Side-chain swaps in a nanobody against a TusA family sulfurtransferase

Target, a TusA family sulfurtransferase protein from Piscirickettsiaceae: MPSIKEHNPKEIIDATGLKCPMPVIKLQQAVRKLAEGEIVSIIFTDPGAEKDIKMWSKINRHHVIESLEEQTQALTSYQIFIKVKSTS

Starting nanobody, numbered sequentially along the chain: EVQLQESGGGLVQAGGSLRLSCAASGSLSDYILSGWYRQAPGKQREVVAVIFSSGTTRYVDSVKGRFTISRDNAKNTVYLQMNSLKPEDTAVYYCNVDKSLRGSDGEWGKGTLVTVSS

Nothing here is measured: all structures and effects on binding are computed predictions.

1. Q: What follows from D30S in CDR1 and S54R in CDR2? A: Predicted binding improves, and this becomes the working design. Arg54 gives up serine's side-chain hydrogen bonds but keeps the backbone bond to target Asp14, lies against Ala15 and Leu18, and bonds to the Thr16 backbone. That longer reach may outweigh the like charge of nearby target Lys26. Position 30 makes no lasting contact either way.

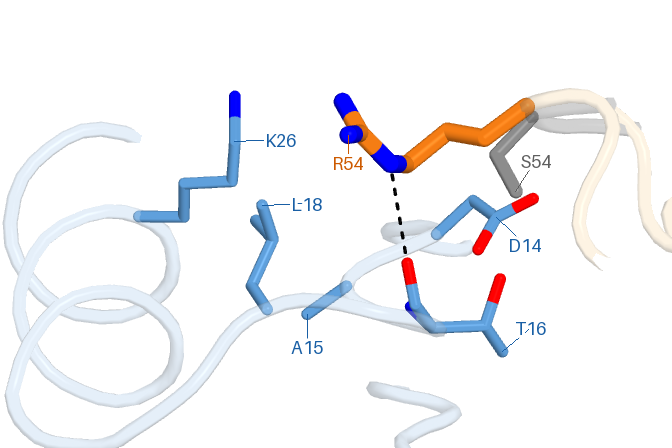
S54R near target Asp14, Ala15, Thr16, Leu18 and Lys26, with the old side chain gray, the new one orange and the target's residues blue. Only one of the repeated predictions is pictured each time, with dashes for its possible hydrogen bonds; the description keeps to bonds found in a majority of the models.

2. Q: How do L101A and S104D fare in CDR3? A: They bring a large predicted loss. No reliable complex emerges. Leu101 rests against target Ile43, Leu68, Glu70, Ser77, Tyr78 and Gln79, a patch alanine is probably too small to cover. Ser104 has no regular partner.

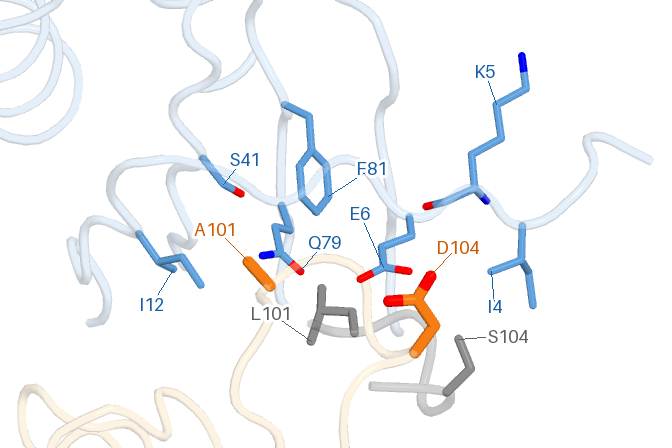
L101A and S104D laid onto the earlier pose, near target Ile4, Ile12, Gln79 and Phe81.

3. Q: What about R54G in CDR2 with G106E in CDR3? A: The calculation strongly disfavors them. The binder's placement becomes uncertain. Glycine has no side chain to replace Arg54's reach along the target's Asp14 to Leu18 stretch, while Gly106 has no lasting contact to lose.

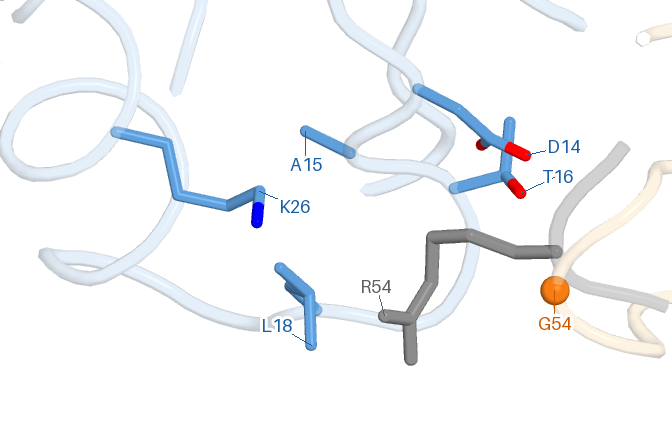
R54G near target Asp14, Ala15, Thr16 and Leu18.

4. Q: And S100L with S104A, both in CDR3? A: Predicted affinity decreases sharply. Ser100 only grazes target Gln79 and Phe81, and Ser104 has no steady partner. Leucine might crowd the loop, but without a dependable model the cause is unclear.

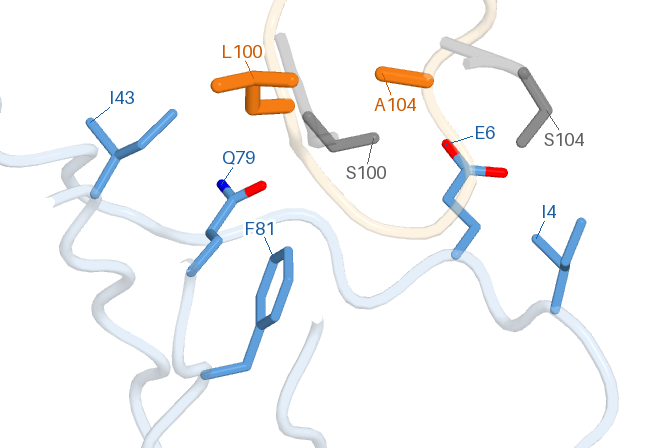
S100L and S104A laid onto the earlier pose, near target Ile4, Gln79 and Phe81.

5. Q: What do S53H in CDR2 and L101H in CDR3 do? A: They make a much poorer predicted binder. It finds no convincing placement. Histidine may be too bulky to reproduce Ser53's hydrogen bonding to target Asp14, and too flat and polar for Leu101's patch.

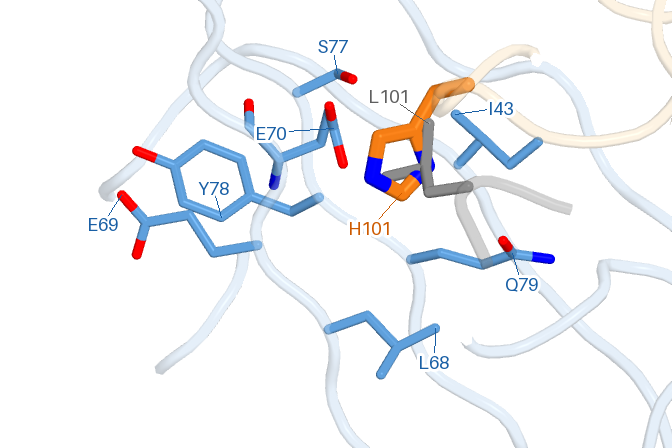
L101H near target Ile43, Leu68, Glu70 and Gln79.

6. Q: How do R54L and R58L fare in CDR2? A: Predicted binding is reduced. Leu54 holds on to target Asp14 but loses Ala15, Leu18 and the bond to Thr16. Leu58 keeps target Leu75 but loses Thr45. Arginine's length and polar tip may matter at either position.

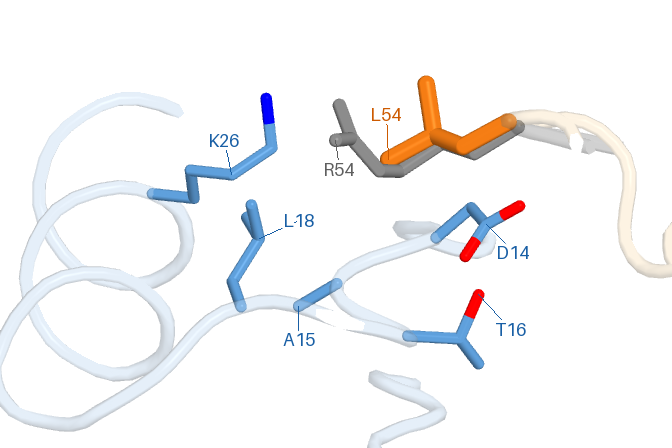
R54L near target Asp14, Ala15, Thr16 and Leu18.

7. Q: What comes of S53K in CDR2 with L101I in CDR3? A: The predicted loss is large. No trustworthy complex forms. Lysine could complement target Asp14 in charge, yet may overshoot where Ser53 bonds closely. Isoleucine branches nearer the backbone than leucine and may fit the Ile43 and Leu68 patch badly.

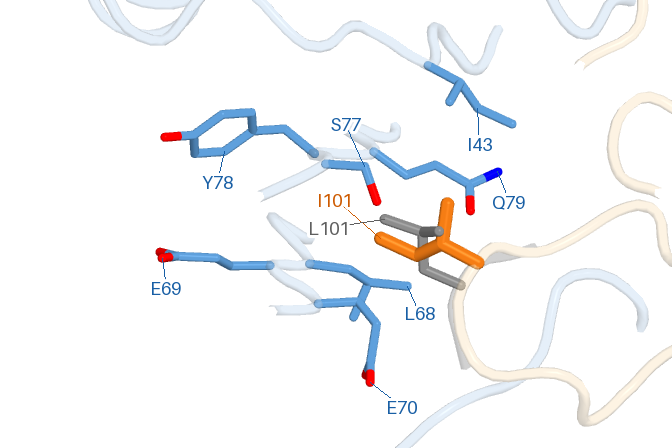
L101I near target Ile43, Leu68, Ser77 and Gln79.

8. Q: What about F52L and R54A in CDR2? A: Predicted affinity falls steeply. The binding position is left unresolved. Phe52's ring spans target Thr16 and Ile43; leucine may cover less, and alanine cannot reach as Arg54 does.

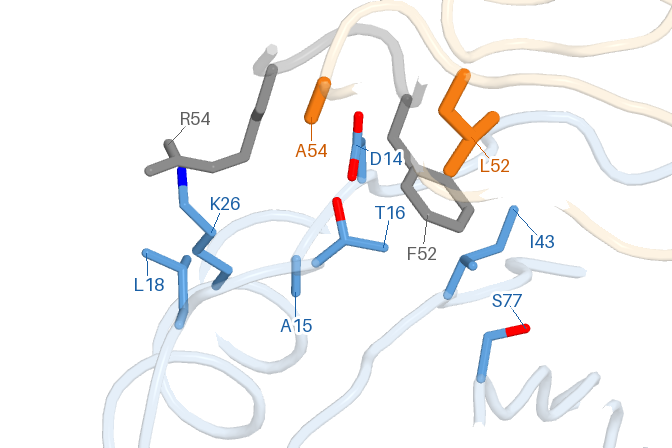
F52L and R54A near target Asp14, Thr16, Leu18 and Ile43.

9. Q: And I32P in CDR1 with R54E in CDR2? A: The pair is heavily disfavored by the calculation. No credible arrangement appears. Proline may bend the loop that sets Ile32 against target Ile12, Asp14 and Ile43, and glutamate would bring negative charge beside Asp14.

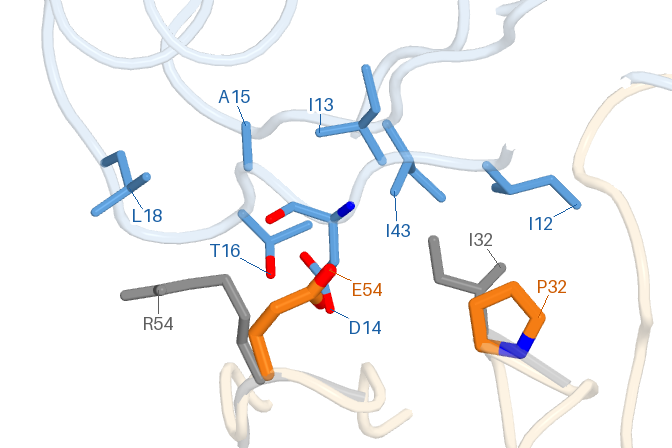
I32P and R54E laid onto the earlier pose, near target Ile12, Asp14, Thr16 and Ile43.

10. Q: What follows from F52D and Y59D in CDR2? A: Predicted binding is greatly reduced. The model settles on no clear complex. Aspartate replaces the ring against target Thr16 and Ile43 with a charge, probably costly to bury. Tyr59 merely brushes target Gln73 and Leu75.

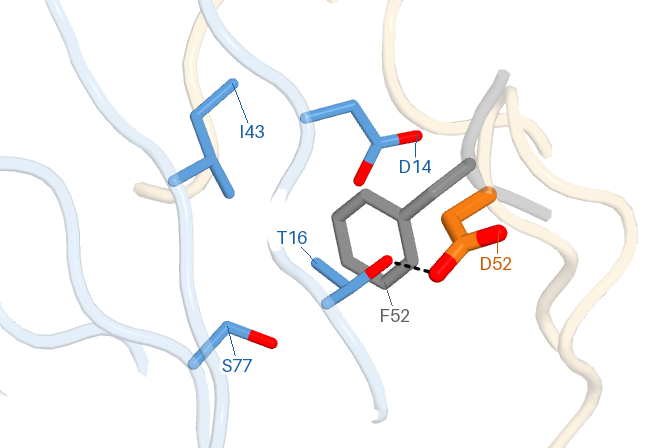
F52D near target Asp14, Thr16, Ile43 and Ser77.

11. Q: How do S100Y and L101M fare in CDR3? A: The variant is a far poorer predicted binder. Its placement is unreliable. Tyrosine adds bulk where Ser100 scarcely meets the target, and methionine, though nonpolar, may not match Leu101's branched fit by target Ile43 and Leu68.

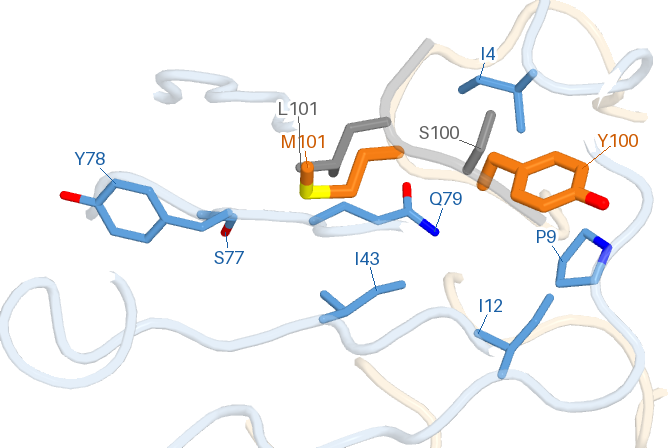
S100Y and L101M near target Ile4, Ile12, Ile43 and Gln79.

12. Q: What do L28I and L33I do in CDR1? A: They give a predicted gain and join the working design. Ile33 meets target Ile43, whereas Leu33 has no steady contact, so shifting the branch plausibly adds nonpolar packing. Position 28 stays without a partner, though an indirect contribution is possible.

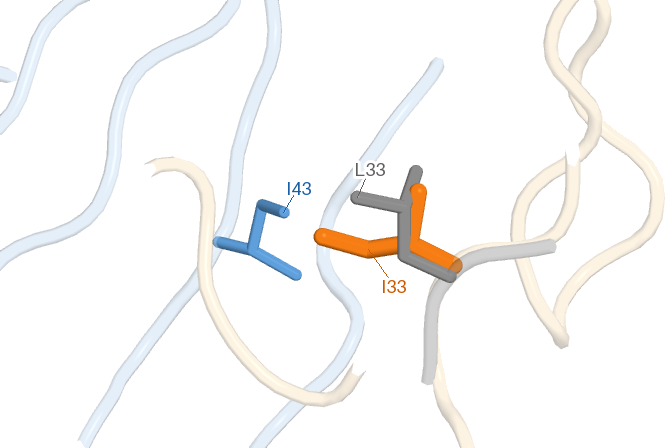
L33I beside target Ile43.

13. Q: What about I33V in CDR1 with R102Y in CDR3? A: Predicted affinity decreases greatly. The shorter Val33 no longer holds target Ile43. Tyr102 keeps target Leu68, adds Pro2, Ile4, Glu69 and Glu70, and bonds to the Glu69 backbone, but forfeits Arg102's Met1 contact and Glu66 salt bridge. The additions apparently cannot repay these losses.

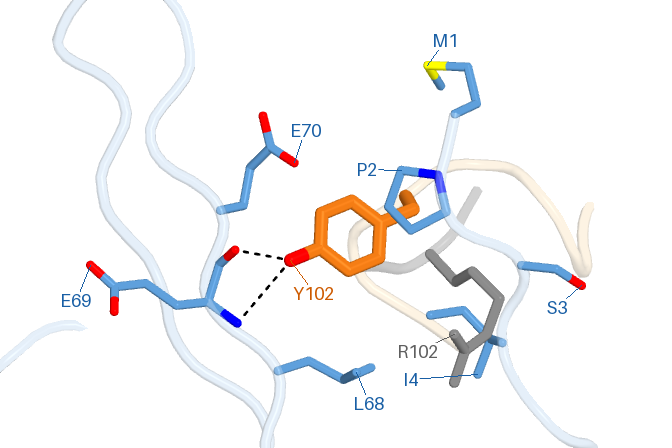
R102Y near target Met1, Pro2, Ile4, Leu68, Glu69 and Glu70.

14. Q: And T56L in CDR2 with D98G in CDR3? A: The calculation favors them, and both enter the working design. Leu56 still leans on target Thr16, without threonine's hydrogen bonds; position 98 has no lasting contact before or after. Binder Arg58 switches its hydrogen bond from target Thr45 to Ser77, Asp61 meets target Gln73, and Val47 leaves target Thr72 and Leu75. The binder may sit differently, but neither swap can claim the credit alone.

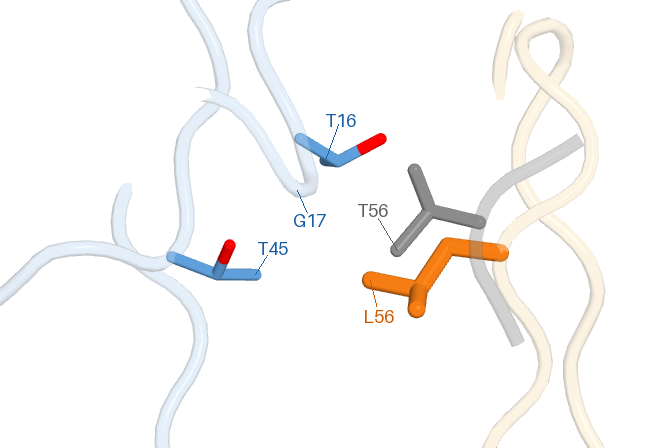
T56L near target Thr16, Gly17 and Thr45.

15. Q: What comes of L56T in CDR2 with L101Y in CDR3? A: A large predicted loss follows. Thr56 regains its hydrogen bonds to target Thr16. Tyr101 bonds to target Ser77 and keeps the backbone link to Gln79, but loses Ile43, Leu68 and Tyr78, and binder Arg58's bond to Ser77 disappears. The new polar bonds seem a poor substitute for leucine's packing.

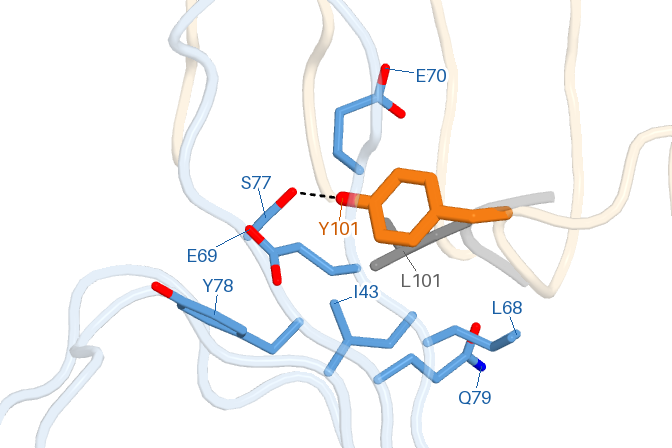
L101Y near target Ile43, Leu68, Ser77, Tyr78 and Gln79.

16. Q: How do L56Q in CDR2 and D105V in CDR3 fare? A: Predicted binding is reduced. Gln56 touches target Gly17 as well as Thr16. Val105 stays against target Ile4 but lacks Asp105's hydrogen bond to its backbone. Binder Leu101 also loses target Glu70, and Arg102 loses Met1, suggesting a looser CDR3.

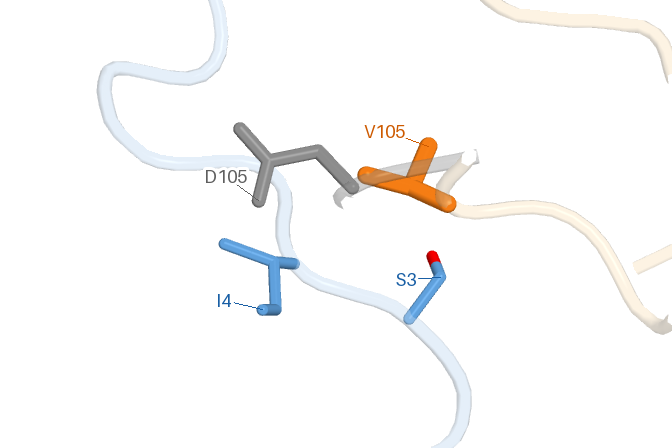
D105V near target Ser3 and Ile4.

17. Q: What about L56N in CDR2 with D105I in CDR3? A: This is a much poorer predicted binder. Asn56 still touches target Thr16, but Ile105 lets go of target Ile4 altogether. Binder Arg54 and Arg58 lose their hydrogen bonds to target Thr16 and Ser77, so both loops probably suffer.

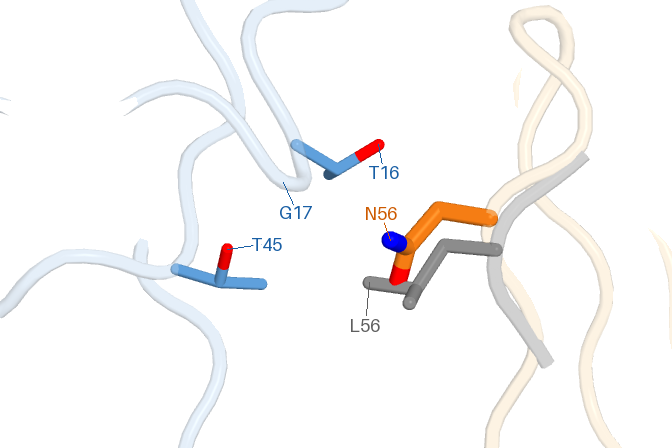
L56N near target Thr16, Gly17 and Thr45.

The best design is the working design from trial 14, carrying L28I, D30S, L33I, S54R, T56L and D98G. It is a far better predicted binder than the start, although its modelled interface is only moderately certain.

Final sequence: EVQLQESGGGLVQAGGSLRLSCAASGSISSYIISGWYRQAPGKQREVVAVIFSRGLTRYVDSVKGRFTISRDNAKNTVYLQMNSLKPEDTAVYYCNVGKSLRGSDGEWGKGTLVTVSS

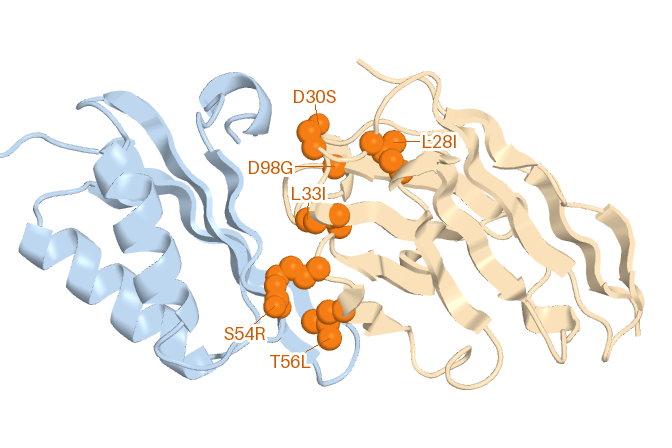
The whole final complex, target pale blue and binder pale orange, with side chains that differ from the start as orange spheres.

What does this target want? Because swaps come in pairs, each position's role is an inference. The predictions favor nonpolar cover of target Ile43 by binder Ile32, Ile33, Phe52 and Leu101, with the last also reaching Leu68 and bonding through its backbone to Gln79. Along the target's Asp14 to Leu18 stretch, they favor a small hydrogen-bonding Ser53, a long Arg54 and a nonpolar Leu56. Around these, they favor polar partners: binder Arg58 for target Ser77, Arg102 for Glu66, Asp105 for the Ile4 backbone, and Glu107, never varied, for Lys5.

The predictions disfavor every tested pair that replaces binder Phe52, Ser53, Arg54 or Leu101, even with a similar side chain. They also argue against proline at 32, a shorter residue at 33, bulk at 100, and giving up the charged groups at 102 and 105.